The target, a putative two-component transcriptional regulator from Collimonas: MKNILVVDDNPLNSNLARIILTRAGYTVHVFAGASEALRYLEKNTVDVVLTDVGMRDINGKEFCRLVKEGSHMVVPRMVAYTAFAMEEELLSIRAAGFDAVVIKPATRVQILAAVDPAS

The starting binder, a 118-residue nanobody: EVQLVESGGGLVQPGGSLTLSCAASGFSFSLSIMAWYRQAPGKKRELVAGILPNGGTIYMDSVKGRFTISRDNAKNSVYLQMNSLRAEDTAVYYCAALSIINLSNFYWGQGTLVTVSS

Predicted complex (target, then binder):
């Protein structure tokens, strides 16, 4: 069973993602900010991170870089959750090291495929 | 094997219309951002229009109100309806795809030439 970390400071987005992912059989952990998520990741591993890009604390791109540069064993699949898919934004999301992107508003199918493309 | 095959290009007079089509295969079309780019002689390739998996559309300013991008997920096809064509729209038009489930997967077609001339 996969563990998924959801990081989004908008409770509507995080609650939607939690409901969808929990009903699909994932264990879901939700944080409102990247600082809290990073502290969790110091002691825990997760398989996938779904993170809002535009967070005020540590933005999602900086968060992605910090997770991938960490000295921990396993780098999770990094999924960006963004309101915009302008060319410049997509290039910077790719450059930050994200594996996938979910564009708001997103369907259940889009979220599930981004977090687990093999199934 | 991924394929993007454009069609519908040609010679048209100013003020005329053309519809470009792009038939796609070999990837998850419904989970991809589809776009049209163009490249005029001596210029850099530029985004003309994009369409998201959720249906949202994006247009460059100079084509807004004249061009319409659409997609048909059942036919794995994306279209560009071009109206009120101008000489400055003359370019090779390319279909492009970016997978939202693997951002390393960006694909290009071979292009179709559009010439707007009297």
């Amino acid at each position: 069973m996969k563990n998924i970390l959801v990081v989004d400071d908008n409770p509507l987005n995080s609650n939607l993602a939690r409901i969808i992912l929990t009903r699909a059989g994932y264990t879901v952990h939700v944080f409102a900010g990247a600082s809290e998520a990073l502290r969790y990741l110091e002691k825990n591993t997760v398989d996938v991170v779904l993170t809002d890009v535009g967070m005020r604390d540590i933005n999602g791109k900086e968060f992605c870089r910090l997770v991938k540069e960490g000295s921990h064993m396993v780098v999770p699949r990094m999924v960006a959750y963004t309101a915009f898919a302008m060319e410049e934004e997509l290039l910077s999301i790719r450059a930050a090291g994200f594996d996938a992107v979910v564009i708001k508003p997103a369907t259940r199918v889009q979220i599930l495929a981004a977090v687990d493309p093999a199934s | 094997e991924v394929q993007l095959v454009e069609s519908g290009g040609g010679l048209v007079q100013p003020g005329g219309s053309l519809t470009l089509s792009c038939a796609a295969s070999g990837f998850s079309f419904s989970l991809s951002i589809m776009a049209w780019y163009r490249q005029a002689p001596g210029k850099k390739r530029e985004l003309v229009a994009g369409i998201l998996p959720n249906g949202g559309t994006i247009y460059m300013d100079s084509v807004k109100g004249r061009f319409t991008i659409s997609r048909d997920n059942a036919k794995n096809s994306v279209y560009l309806q071009m109206n009120s064509l101008r000489a400055e729209d003359t370019a090779v038009y390319y279909c492009a795809a970016l997978s939202i489930i693997n951002l390393s997967n960006f694909y290009w077609g071979q292009g179709t030439l559009v010439t707007v001339s009297s």

The site on the target combined a strand bearing A100, V101 and I103 with neighbouring helices and loops. These offered hydrophobic side chains, such as M86 and L90, and charged ones, including E87, E88, E89 and R94. Residues are numbered sequentially along each chain, not by an antibody scheme. All structures and binding effects were computed, not measured. Each trial modified the best design so far, called the parent.

## Trial 1: L52→N and F106→K

Carrying L52→N and F106→K, the binder was predicted to attach more firmly. In CDR2, N52 traded leucine's contact with target A85 for M86, while nearby binder N54 gained hydrogen bonds to target I103 and Q110. In CDR3, F106 had only grazed target R94, whereas lysine formed a salt bridge with target E87. Either replacement could explain the gain, and both were carried forward.

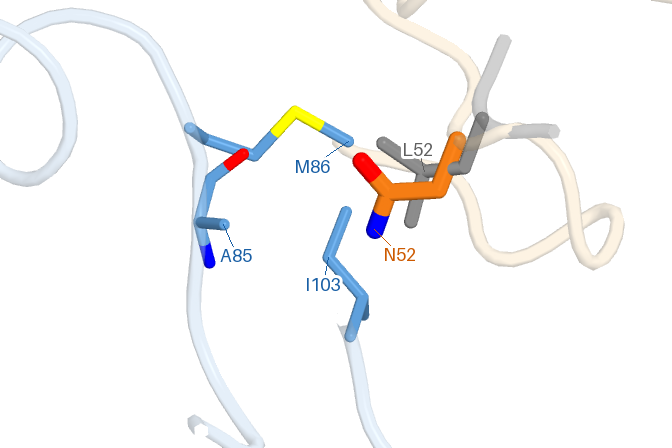
L52→N, with the old side chain in gray, the new one in orange, and target A85, M86 and I103 in blue. Dashes in these pictures mark polar contacts in a single prediction; the description keeps to bonds found in a majority of the models.

## Trial 2: P53→V and I100→L

Compared with the parent, the binder carrying P53→V and I100→L showed essentially no change in predicted affinity. CDR2 position 53 remained peripheral. In CDR3, leucine kept the backbone hydrogen bond to target V101 but shifted its packing to target L90 and I103, while binder I33 lost contact with the latter. These changes may have cancelled out, and the parent stayed.

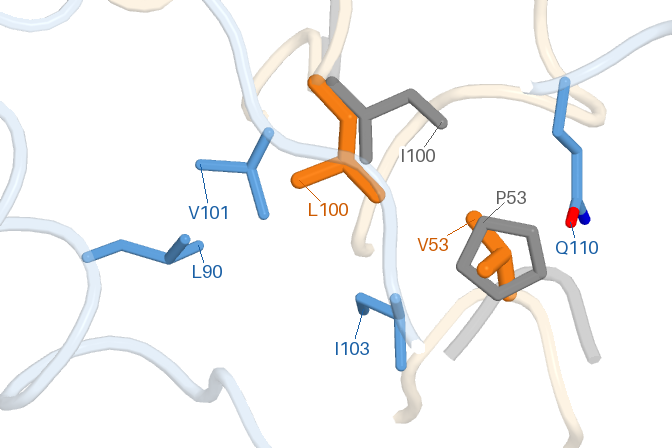
I100→L and P53→V beside target L90, V101, I103 and Q110.

## Trial 3: N52→S and I100→P

Under N52→S and I100→P, predicted binding was far worse. Serine touched target F84 instead of M86, and binder N54 lost its hydrogen bond to target I103. Binder I33 also left target L90. Proline preserved the contacts with target V101, though its ring may have strained CDR3. Neither replacement could be blamed alone.

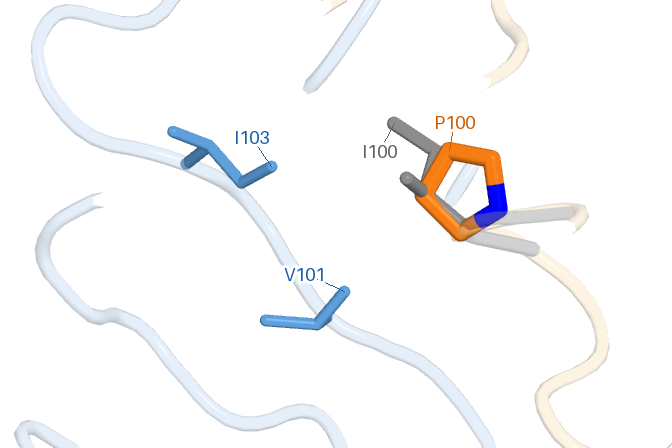
I100→P beside target V101 and I103.

## Trial 4: N52→D and L103→Y

The variant with N52→D and L103→Y fell far short of the parent in computed binding. CDR3's L103 had nestled against target R94 and the stretch from F98 to V101. Tyrosine may have been too bulky there, or aspartate's charge unwelcome beside target M86, but the variant could not be placed reliably.

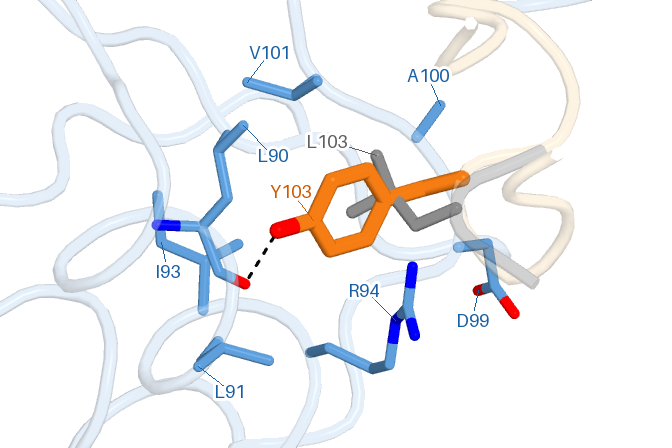
L103→Y among target residues including L90, R94 and V101.

## Trial 5: I33→V and L103→R

Together, I33→V in CDR1 and L103→R in CDR3 strongly disfavored predicted binding. No dependable complex emerged. Valine shortened a side chain that had touched target L90 and I103, while arginine brought a positive charge to a position beside target R94. Either could have hurt.

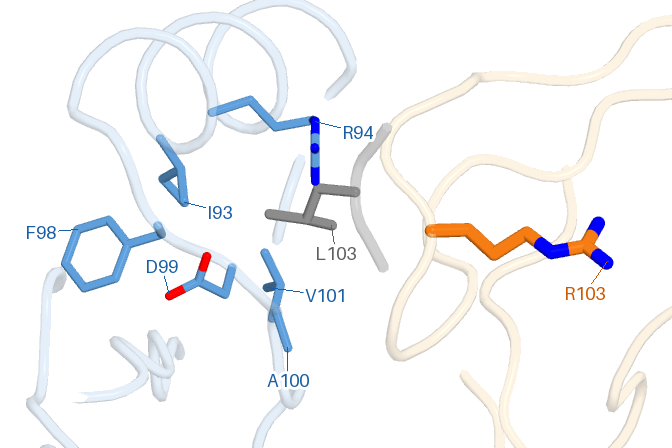
L103→R with target I93, R94 and F98 through V101.

## Trial 6: L103→T

With L103→T alone, the binder was expected to attach far less firmly. Its position on the target was uncertain. Threonine is shorter and more polar than leucine, so it probably could not reproduce the packing against target F98 through V101.

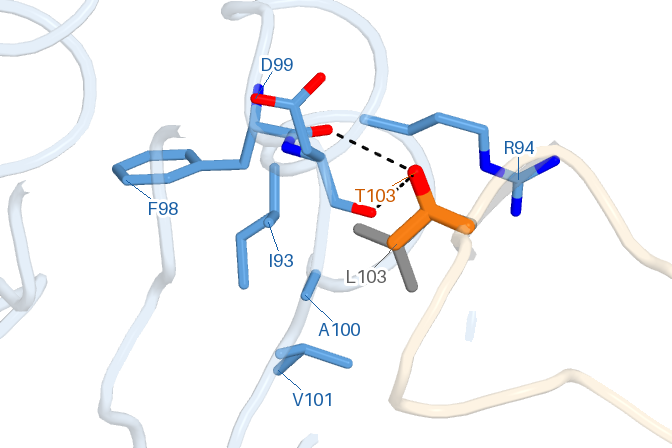
L103→T with target I93, R94 and F98 through V101.

## Trial 7: I100→F and N102→I

Relative to the parent, I100→F with N102→I brought a large loss of predicted affinity. In CDR3, I100 had lain against target V101, and N102 had only brushed target D99. An aromatic ring might have crowded the pairing of the two backbones, but without a trustworthy structure the cause remained open.

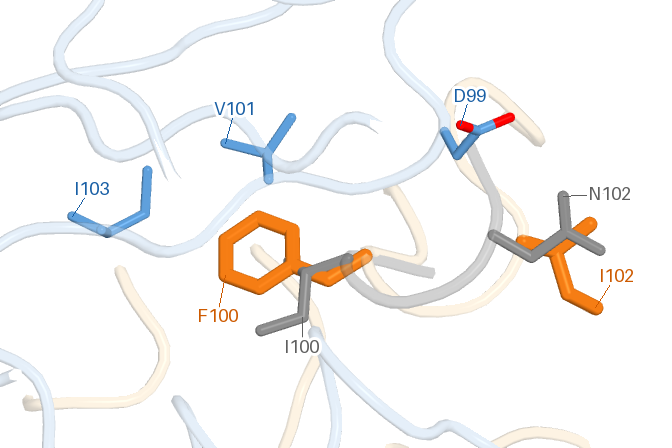
I100→F and N102→I near target D99, V101 and I103.

## Trial 8: I100→N

Under I100→N, computed binding was much worse, and no convincing arrangement was found. Asparagine could in principle make the same backbone hydrogen bond to target V101, so the loss suggested that isoleucine's hydrophobic side chain mattered too.

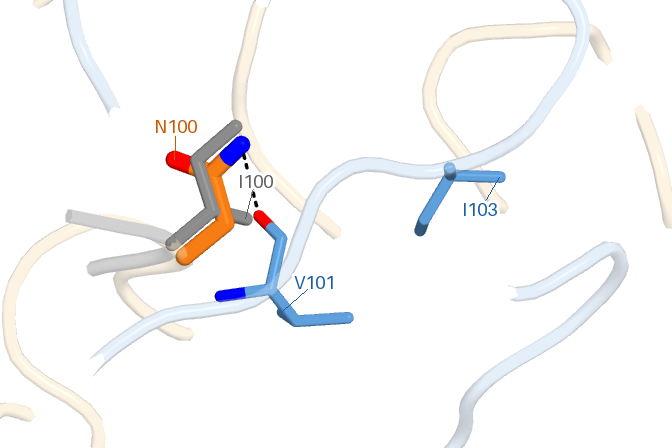
I100→N next to target V101 and I103.

## Trial 9: L31→W

The L31→W variant greatly underperformed the parent in predicted binding. In CDR1, tryptophan kept leucine's contacts with target Q110 and A113 and added V109. However, binder I33 and I100 lost packing, and binder N54 lost its hydrogen bond to target P105. The large ring seemingly won its contact by unsettling the other loops.

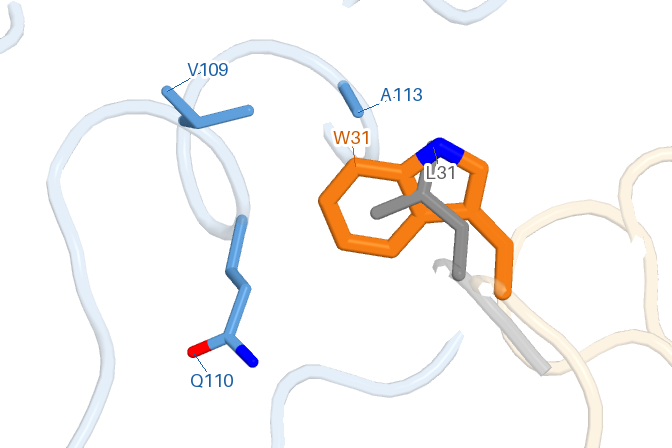
L31→W against target V109, Q110 and A113.

## Trial 10: I58→R

I58→R within CDR2 favored predicted binding. Isoleucine had rested on target M86. Arginine kept that contact and added salt bridges to target E88 and E89, apparently suiting a spot where its hydrocarbon stem could pack while its charged tip reached the acids. This variant became the parent.

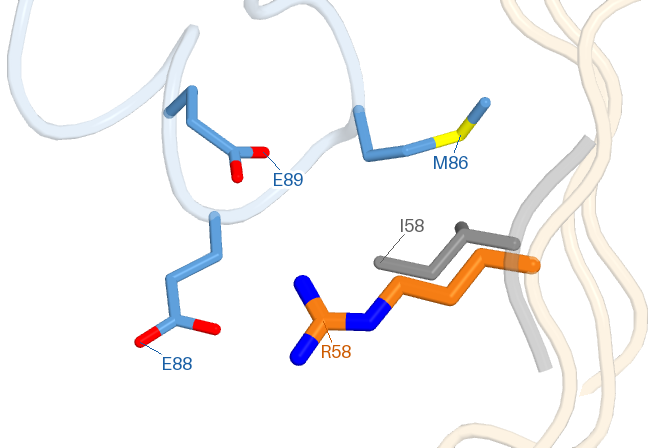
I58→R with target M86, E88 and E89.

## Trial 11: L103→A

Carrying L103→A, the binder was predicted to hold on far less firmly. Alanine retained the backbone hydrogen bond to target D99, but of leucine's broad packing against target L90, R94 and F98 through V101, only R94 remained. Backbone bonding apparently could not make up for the missing side chain.

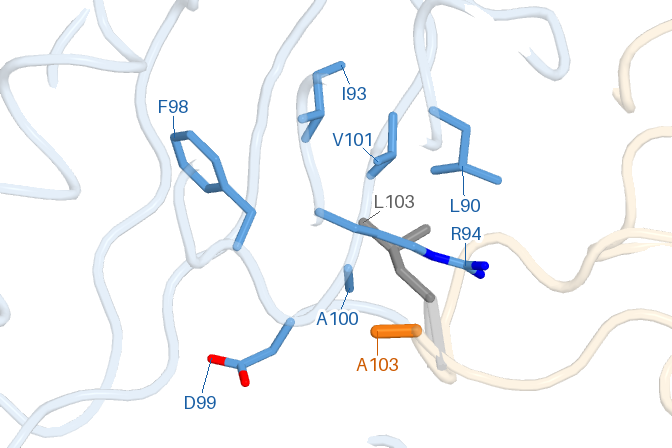
L103→A amid target L90, I93, R94 and F98 through V101.

## Trial 12: L31→R

Against the parent, the binder with L31→R showed a steep drop in computed affinity. Its contact moved from target Q110 to A113, and binder N54 and I100 lost packing. This arginine found no salt bridge, which may have left its bulk and charge uncompensated.

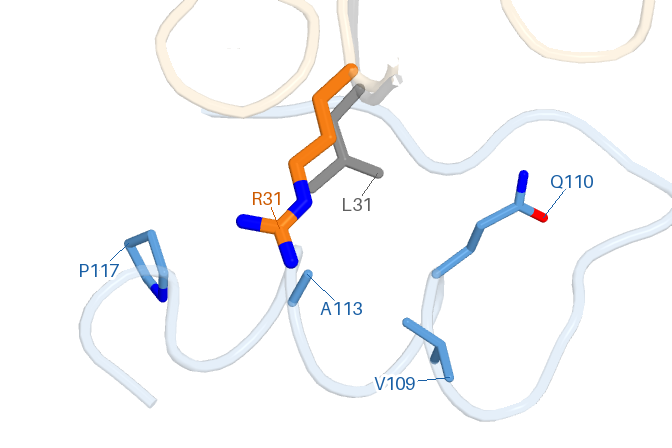
L31→R near target V109, Q110, A113 and P117.

## Trial 13: P53→M

With P53→M, modelled binding was worse. Methionine kept proline's contact with target I103 and reached Q110, but neighbouring binder N54 stopped packing against target I103. Proline's compact ring may have helped hold CDR2 in shape, although valine had been tolerated in an earlier pair.

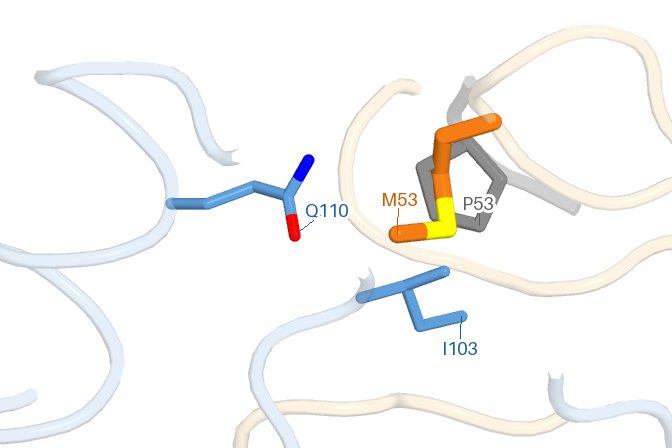
P53→M beside target I103 and Q110.

## Trial 14: I101→E

The I101→E variant trailed far behind the parent in predicted binding. This CDR3 residue kept its backbone hydrogen bond to target R77 but lost its packing against target A113. Glutamate formed no salt bridge with R77, so it probably paid the cost of placing a charge on a nonpolar surface.

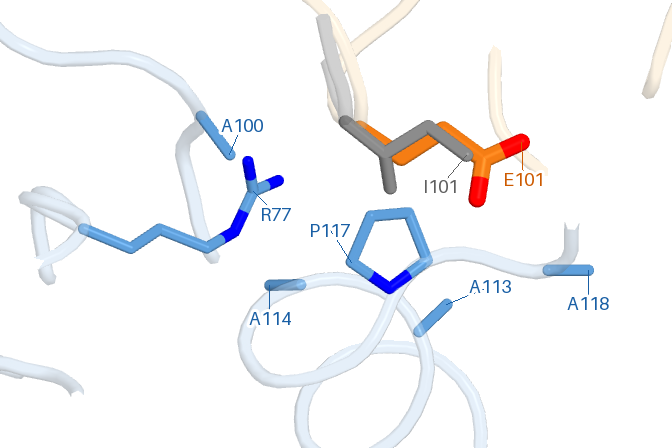
I101→E among target residues including R77, A113 and P117.

## Trial 15: S104→A

S104→A within CDR3 had a roughly neutral influence on predicted binding. Both serine and alanine only skimmed target R94, suggesting that the hydroxyl contributed little in this parent. Serine was retained.

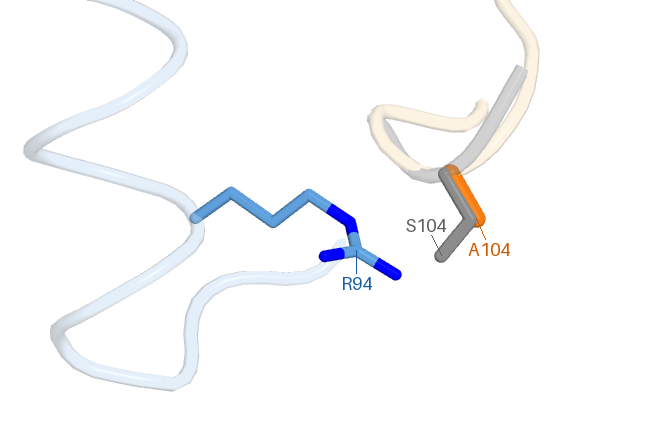
S104→A next to target R94.

## Trial 16: L103→P and S104→T

Carrying L103→P and S104→T, the binder was expected to attach much more weakly. Proline, which has no amide hydrogen to donate, lost the backbone bond to target D99 and touched only target L90 and R94. Threonine made no lasting contact. Proline was the likelier cause, though it was not tried alone.

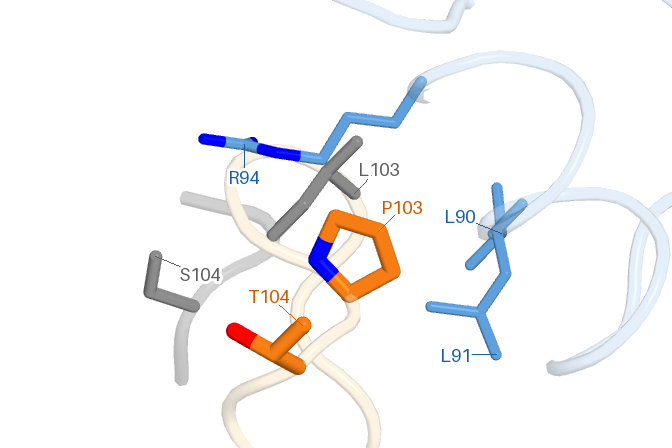
L103→P and S104→T near target L90, L91 and R94, with the old binder overlaid on the new pose.

## Trial 17: L98→R

Compared with the parent, the binder carrying L98→R gained predicted affinity. This CDR3 leucine had touched target E87 and L90. Arginine kept the L90 contact and formed a salt bridge with E87. That apparently outweighed both its closeness to positively charged target R94 and the loss of the hydrogen bond from binder framework residue Y37 to E87. The replacement was kept.

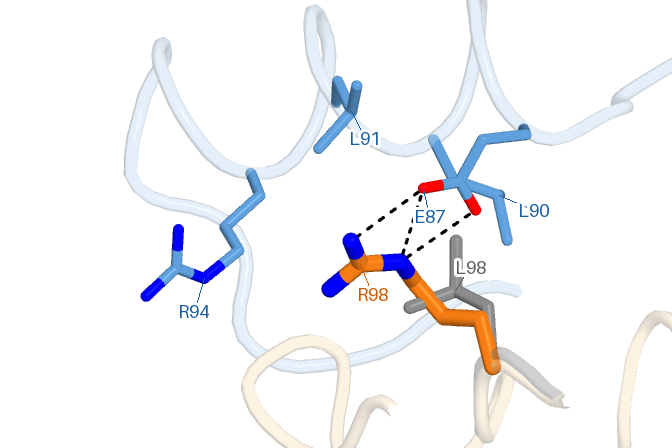
L98→R with target E87, L90, L91 and R94.

## The resulting design

The best design combined L52→N, I58→R, L98→R and F106→K. It was predicted to bind far better than the start, with a confidently modelled interface.

Its sequence: EVQLVESGGGLVQPGGSLTLSCAASGFSFSLSIMAWYRQAPGKKRELVAGINPNGGTRYMDSVKGRFTISRDNAKNSVYLQMNSLRAEDTAVYYCAARSIINLSNKYWGQGTLVTVSS

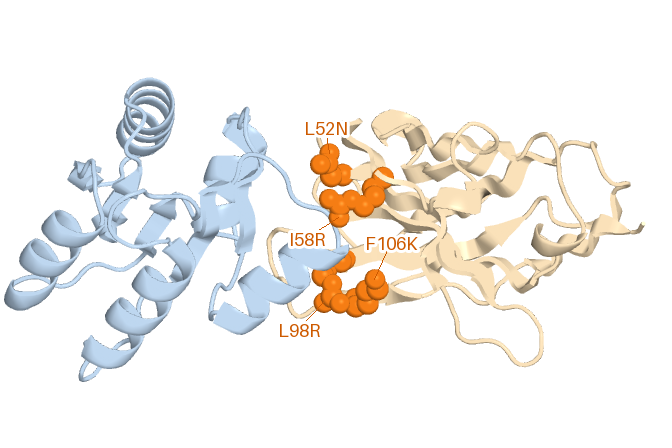
The whole final complex, with the target in pale blue, the binder in pale orange and side chains that differ from the start as orange spheres.

## What this target wants

The predictions favored a hydrophobic CDR3 segment whose backbone paired with target D99 and V101. On the binder, that meant leucine at 103, isoleucine at 101, and isoleucine or perhaps leucine at 100. Around this core, they favored long, positive side chains within reach of target E87, E88 and E89: arginine at binder positions 58 and 98, and lysine at 106, which was tested only together with asparagine at 52.

They disfavored shrinking binder L103, making I100 polar or I101 acidic, swapping P53 for methionine, and replacing L31 with tryptophan or arginine. Added positive charge appeared useful only where it met an acidic partner and left the core largely intact.